# A minibinder interface with ClpS

The starting design is a 64-residue helical minibinder against ClpS, the ATP-dependent Clp protease adapter protein, from the PVC group of bacteria. All structures and changes in binding described here are computed, not measured.

Target: MPPPDRATVATPWRPLRRGAWRAATQTDTAPETDTQTTTRLAPPWNVVVHDDPVTTMVYVVRVFMEIFDYGRPKAHELMMEVHTTGRAVVWTGDREQAELFVHKLHGKHLLAHLEQSDADS

Starting binder: SEAERIIKALIEEAKNKGAVSEEEMIAIWKLMKKFGLLDEFREEFDRLFDILEKQEERKEAANQ

Predicted starting complex, target first:
């Protein structure tokens, strides 16, 4: 049995183990049987790209425009955030879509992973 | 402001040289962000990025 962390992020073809039974619930309700399970079980996911000394600024911008269909100004901002702070949240939304984006970014040789958003970014 | 003058001078220096490094791009961006001037200098920063892009295309052609 592989470690649980491998099943969480490693491949999009088998993303869910323990979250499948409660991951899709999305409401703004507060009261429920436990204190705060419904909204937190379906928070948005962040796609995060890390700085990479091998890739150029120009390449990163082109990848962001291609994968996310961003305009040049948005791609510039995200690329600069990666290079200046070391990492950037480049997309936020559904887990399944976020996993697909991470896979595409890996195919473009960028350092990327998922991060679960706490509330809103 | 003083930050605006410094940022503009750095951008003008790079444009006059016709060249910019990635390190210079980072330094200028950090100043713009620190002083809340990203929107004010966005167009000029895009011009610097055009210079950088041309430099990278020339390097890639030379490495072929």
């Amino acid at each position: 049995m592989p470690p649980p962390d491998r099943a969480t992020v490693a491949t999009p073809w088998r993303p869910l183990r323990r979250g499948a039974w409660r991951a899709a619930t999305q409401t703004d309700t507060a009261p429920e049987t436990d204190t705060q399970t419904t909204t937190r079980l379906a928070p948005p996911w962040n796609v995060v790209v890390h700085d990479d000394p091998v890739t150029t600024m120009v390449y990163v911008v082109r990848v962001f425009m291609e994968i996310f269909d961003y305009g040049r100004p948005k791609a510039h901002e995200l690329m600069m955030e990666v290079h200046t702070t070391g990492r950037a949240v480049v997309w936020t939304g559904d887990r399944e879509q976020a996993e697909l984006f991470v896979h595409k970014l890996h195919g473009k040789h960028l350092l990327a992973h998922l991060e679960q958003s706490d509330a809103d970014s | 402001s003083e930050a605006e003058r410094i940022i503009k001078a750095l951008i003008e220096e790079a444009k006059n040289k016709g060249a910019v490094s990635e390190e210079e791009m980072i330094a200028i961006w950090k100043l713009m962000k620190k002083f809340g001037l990203l929107d004010e200098f966005r167009e000029e920063f895009d011009r610097l990025f055009d210079i950088l892009e041309k430099q990278e295309e020339r390097k890639e052609a030379a490495n072929q």

The binder meets the target with helices 2 and 3. On helix 2, E22 hydrogen-bonds to the backbone of target M57, M25 and I26 rest against that methionine, and W29 lies across target E77, M80 and T84. On helix 3, F49 sits among target M57, V58, V61, H76 and M79. Nearby, binder D46 hydrogen-bonds to target H76, and binder R42 forms a salt bridge with target E77.

Each variant is made from the running best, initially this design, and compared with it. All replacements are in the binder.

## The middle of helix 3

When you put F49T into the binder, predicted affinity for the target falls sharply. The phenylalanine ring occupies a largely nonpolar pocket, whereas the threonine variant cannot be placed reliably on the target. A short, polar side chain probably leaves too much of that pocket empty.

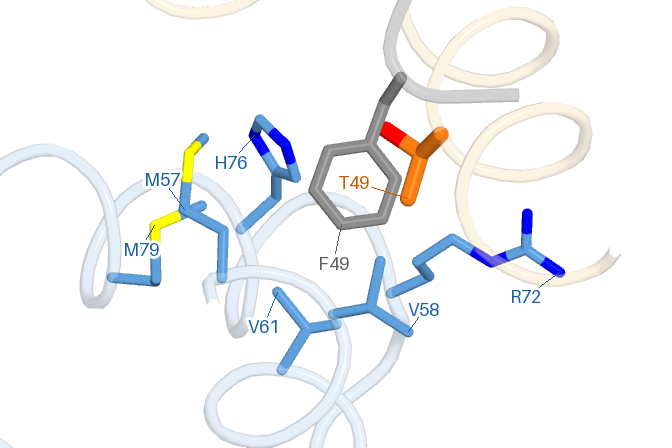
F49T among target M57, V58, V61, H76 and M79, with the old side chain in gray, the new one in orange and target residues in blue. Here and below, any dashes link polar atoms that lie close in one sampled model; the text follows the consensus of the predictions, so the two can differ.

The D46L variant's predicted affinity increases. Position 46 trades its hydrogen bond to target H76 for packing against P73 and H76, while binder F45 now reaches target H76 and binder F49 reaches target R72. The proline and histidine rings appear to suit a nonpolar neighbor better than a carboxylate. This variant becomes the running best.

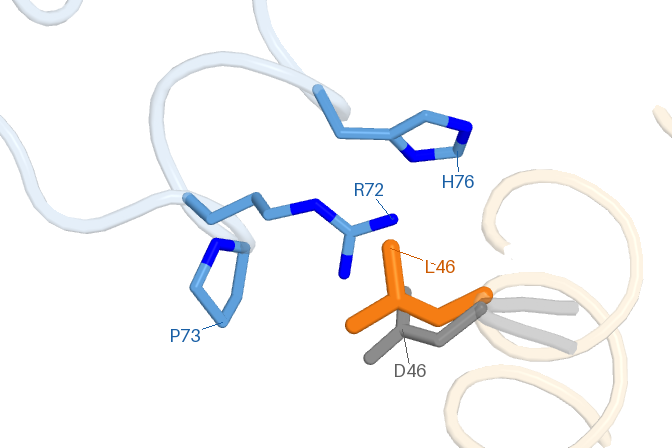
D46L beside target R72, P73 and H76.

Under F49M, the modelled interface becomes weaker. Methionine keeps the pocket contacts except the one with target R72. Elsewhere, binder W29 leaves target T84, and the salt bridge to target R62 passes from binder E60 to E53. A flexible chain may fill the pocket less snugly than a flat ring, and F49 stays.

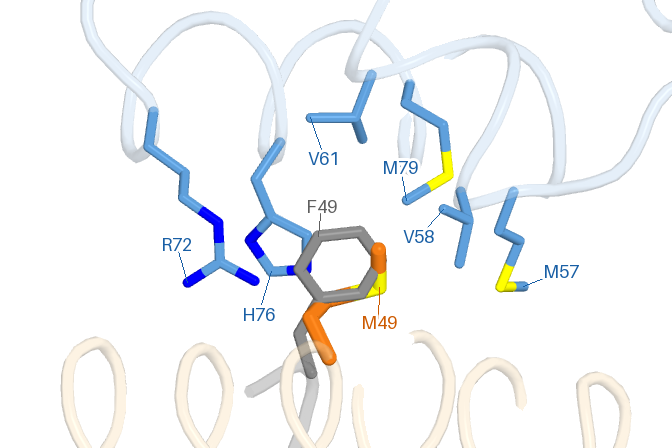
F49M among target M57, V58, V61, R72, H76 and M79.

The thing to know about R42K is that it is predicted to leave the interaction about as it is. In the running best, R42 only grazes target E77, and lysine finds no lasting partner. Exchanging these positive side chains seems to put little at stake, and the replacement is not carried forward.

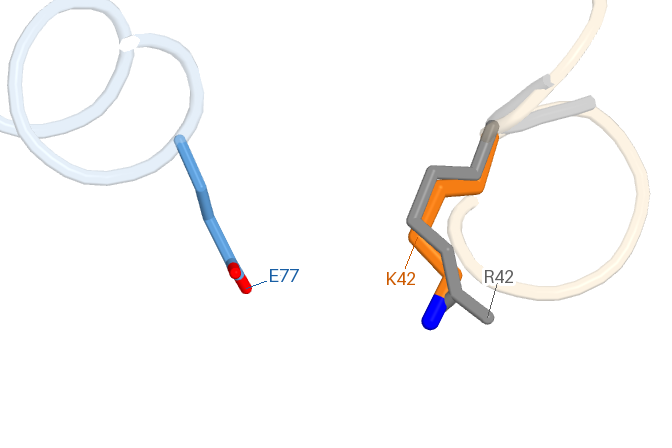
R42K near target E77.

## The surface around target H76

The L46W variant is predicted to bind less strongly than the running best. Tryptophan lies against target P73 and H76 as leucine does, but binder F49 loses target R72 and binder E60 loses its salt bridge to target R62. The bulky ring may nudge helix 3 away from those partners.

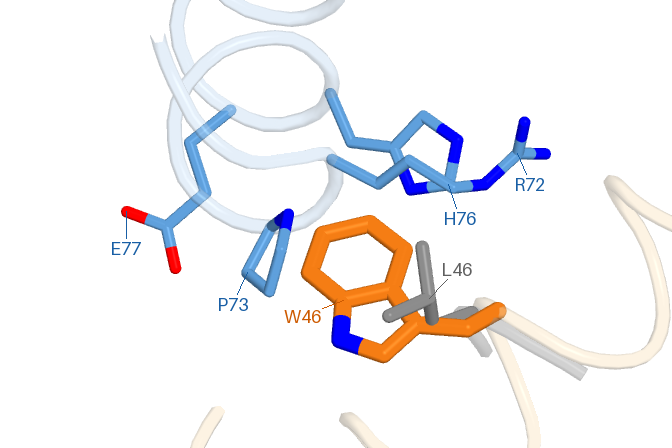
L46W beside target R72, P73, H76 and E77.

Computed binding strength for the L46E variant is lower than for the running best. Glutamate touches target H76 but not P73, and the contacts that arrive with leucine, binder F45 with target H76 and binder F49 with target R72, disappear. As with the original aspartate, an acidic group seems a poorer match for this patch.

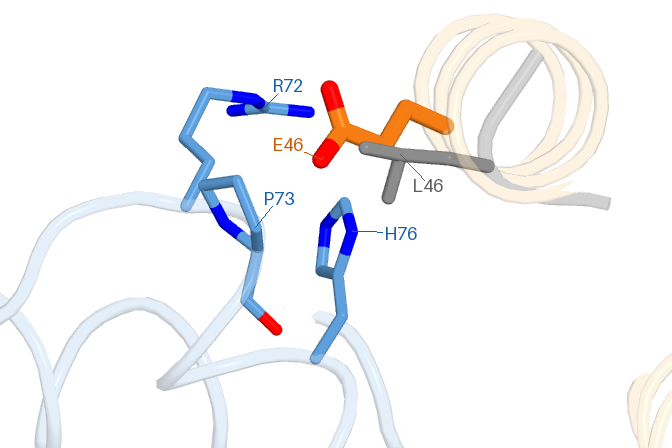
L46E next to target R72, P73 and H76.

When you put F45Y into the binder, its expected affinity falls. Both rings pack from helix 3 against target H76 and M80, while binder W29 gains target H76 and loses T84. The added hydroxyl may disturb the neighboring tryptophan, though the contacts at position 45 itself do not explain the loss.

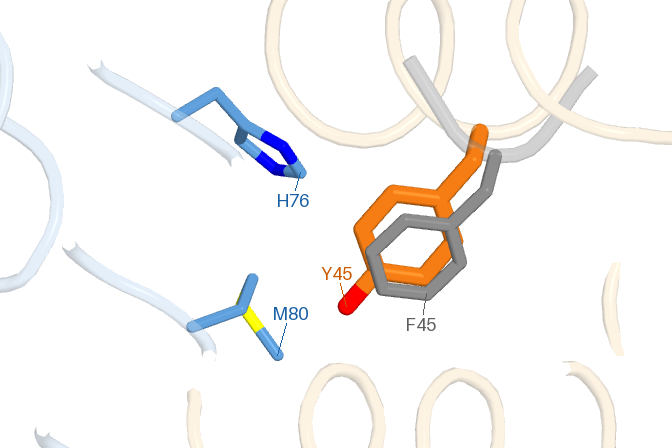
F45Y beside target H76 and M80.

The F49V variant's predicted affinity decreases greatly. The ring's broad contact with the pocket gives way to a complex with no dependable arrangement. Valine is nonpolar but short and branched, which suggests that this position needs reach as well as hydrophobicity.

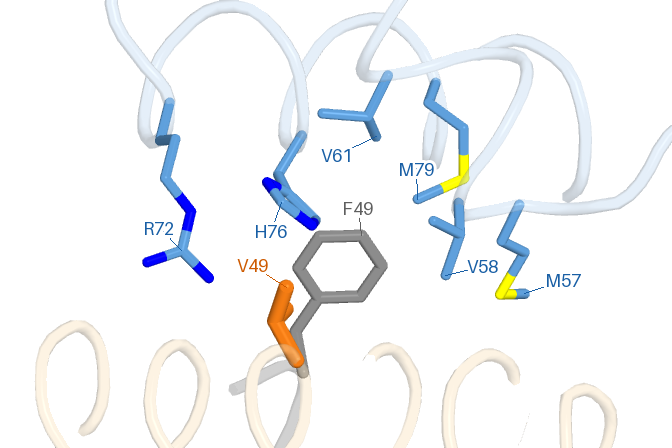
F49V among target M57, V58, V61, H76 and M79.

Under L46A, the interface is predicted to become much weaker. Alanine loses target P73 and only brushes H76. Binder W29, F45 and F49 also lose target T84, H76 and R72, respectively. Read alongside tryptophan and the acidic residues, this points to a medium-sized nonpolar side chain at position 46.

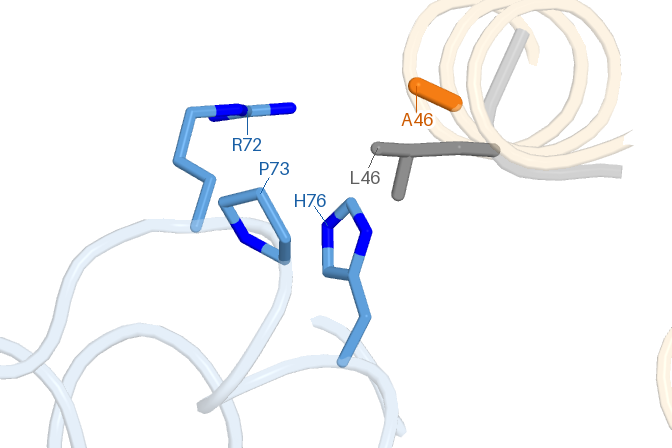
L46A near target R72, P73 and H76.

The thing to know about R42N/F45V/L46N/D50Q is that it greatly weakens the predicted interaction. In the running best, binder F45 and L46 cover target P73, H76 and M80, binder D50 forms a salt bridge with target R72, and binder R42 skims target E77. With all four replaced, the binder's placement is uncertain. Lost packing and lost charge pairing are both plausible causes, but no single replacement can be blamed.

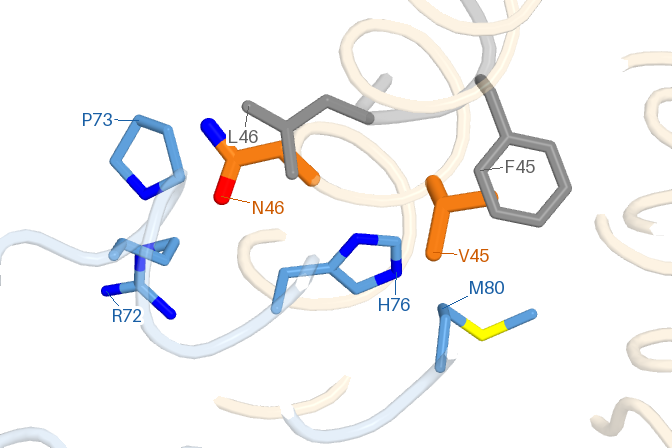
L46N and F45V with target R72, P73, H76 and M80.

Assessed for binding to the target, the F49P variant is predicted to bind far less strongly than the running best. No reliable bound arrangement emerges. Proline removes the ring from the pocket and also lacks the backbone NH that a helix uses for hydrogen bonding, so it may distort helix 3 as well.

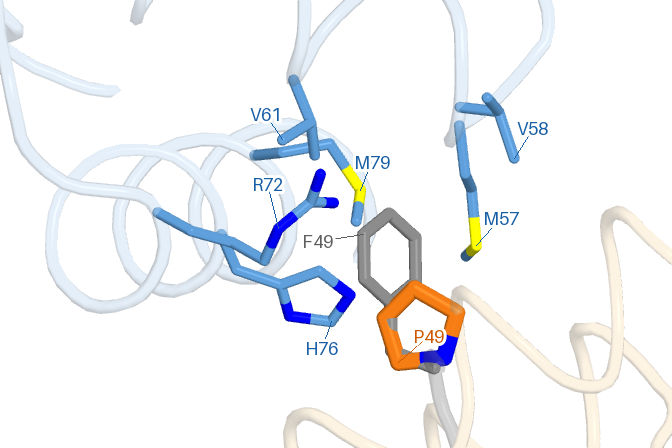
F49P among target M57, V58, V61, H76 and M79.

## The edges near target P73 and T84

Predicted binding strength for the R42M variant is higher than for the running best. Position 42 exchanges a glancing contact with target E77 for packing against P73. Binder L46 gains target R72, and binder E53 packs and forms a salt bridge with target R62, although binder W29, F45 and F49 lose target T84, H76 and R72, respectively. Since lysine makes little difference, the benefit plausibly comes from a nonpolar chain beside the proline. R42M joins D46L in the running best.

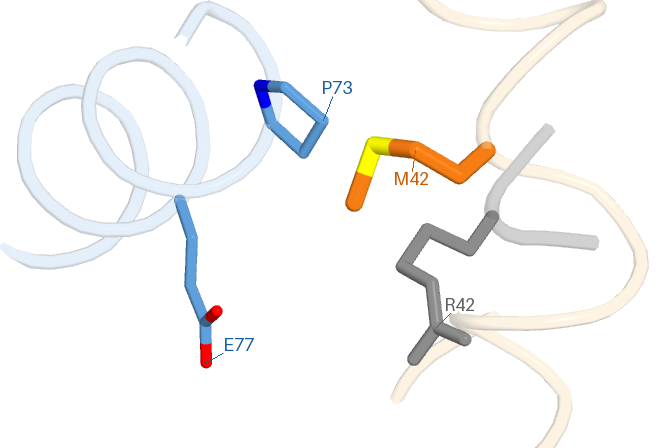
R42M near target P73 and E77.

When you put E2R/E23K/I26A/D39G into the binder, predicted affinity rises. On helix 2, I26 rests against target M57 and T84, whereas alanine only lightly touches M57, M80, H83 and T84. Binder positions 2, 23 and 39, on helices 1, 2 and 3, have no persistent target contact before or after. Less crowding at position 26 or a more positive overall charge could help, but the contacts do not settle the cause. All four replacements are carried forward.

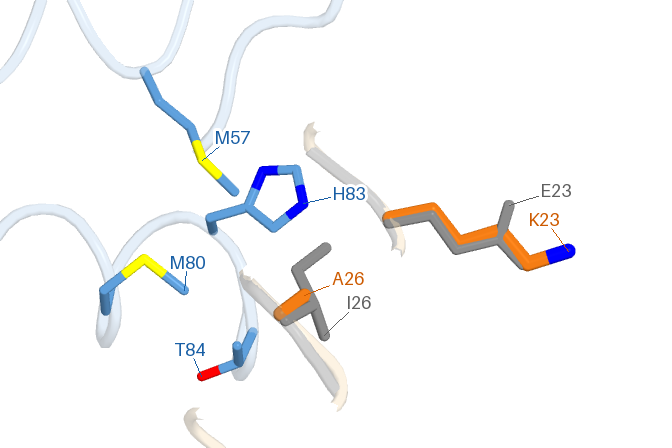
I26A and E23K, with target M57, M80, H83 and T84.

## Along helices 2 and 3

The E53K variant's predicted affinity is roughly maintained. In the running best, this helix 3 glutamate leans on target V58 without its earlier salt bridges, and lysine does the same. The contact probably uses the hydrocarbon stretch that both side chains share, so reversing the charge matters little. E53 stays.

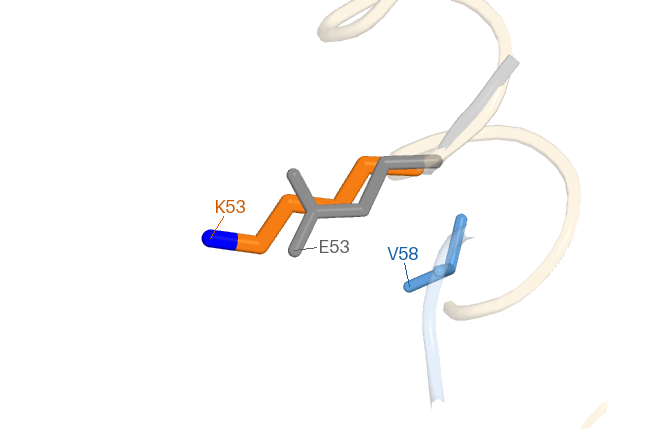
E53K beside target V58.

Under K30A/L38K/M42F/F49L, the modelled interface becomes much weaker. Binder position 30 loses target T84, and position 38 loses its faint contact with target E77, while phenylalanine at 42 still meets target P73. Leucine at 49 keeps target V58, V61 and H76 and adds R72, but no longer reaches M57 or M79. Elsewhere, binder F45 gains target H76, and target R72 loses binder L46 while pairing with binder E53. Incomplete filling of the pocket would agree with the other replacements at 49, though this variant does not isolate that effect.

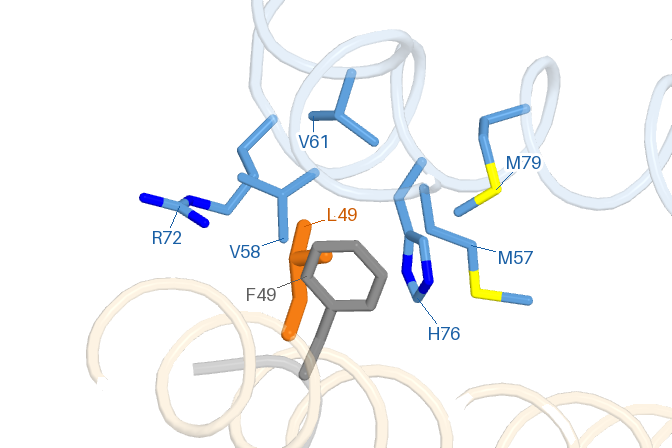
F49L among target M57, V58, V61, R72, H76 and M79.

The thing to know about E22Y is that it weakens the computed interaction. Tyrosine at this helix 2 position preserves both the packing against target M57 and the hydrogen bond to its backbone, and it also touches target T56. These contacts do not account for the decline, and E22 stays.

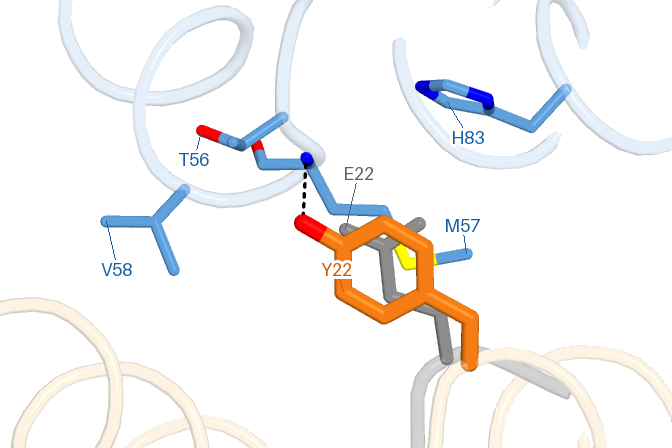
E22Y near target T56, M57, V58 and H83.

The F41L variant is expected to bind about as strongly as the running best. Neither side chain at this helix 3 position makes sustained contact with the target, and leucine presumably serves a similar nonpolar role within the binder. The replacement is not kept.

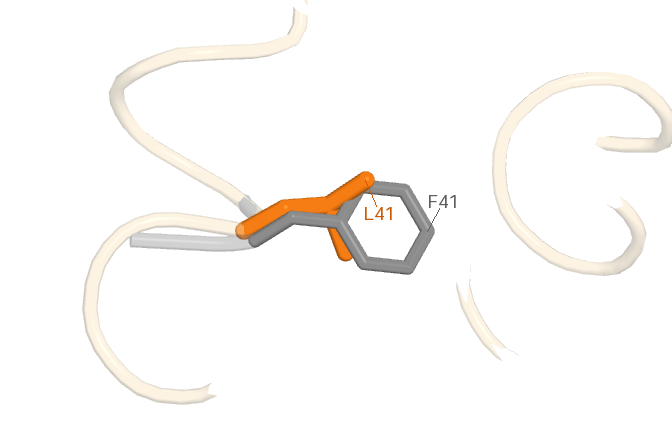
F41L in the binder, with no target residue close enough to be drawn.

## The whole interface

The best design overall carries E2R/E23K/I26A/D39G/R42M/D46L. It is predicted to bind far better than the starting design, and its interface is modelled with confidence.

Final binder: SRAERIIKALIEEAKNKGAVSEKEMAAIWKLMKKFGLLGEFMEEFLRLFDILEKQEERKEAANQ

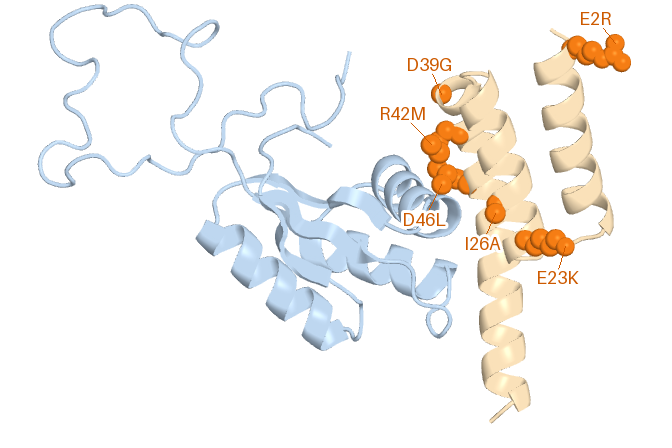
The final complex, with the target in pale blue, the binder in pale orange and side chains that differ from the start as orange spheres.

Above all, the predictions favor phenylalanine at binder position 49, spanning target M57, V58, V61, H76 and M79. Beside it, they favor medium-sized nonpolar side chains around target P73: leucine at 46 and methionine at 42. Phenylalanine is preferred to tyrosine at 45, against target M80, and glutamate to tyrosine at 22, against target M57. Binder M25, W29, K30, L52 and E56 supply further packing, and binder D50 pairs with target R72, though none of these is tested alone. Position 53 accepts glutamate or lysine, and position 41 accepts phenylalanine or leucine.

The predictions argue against short side chains or proline at 49, where even methionine falls short, and against acidic, tiny or very bulky residues at 46. They favor nonpolar side chains sized to their sites, since a larger residue that keeps the same partners can still weaken the modelled interface.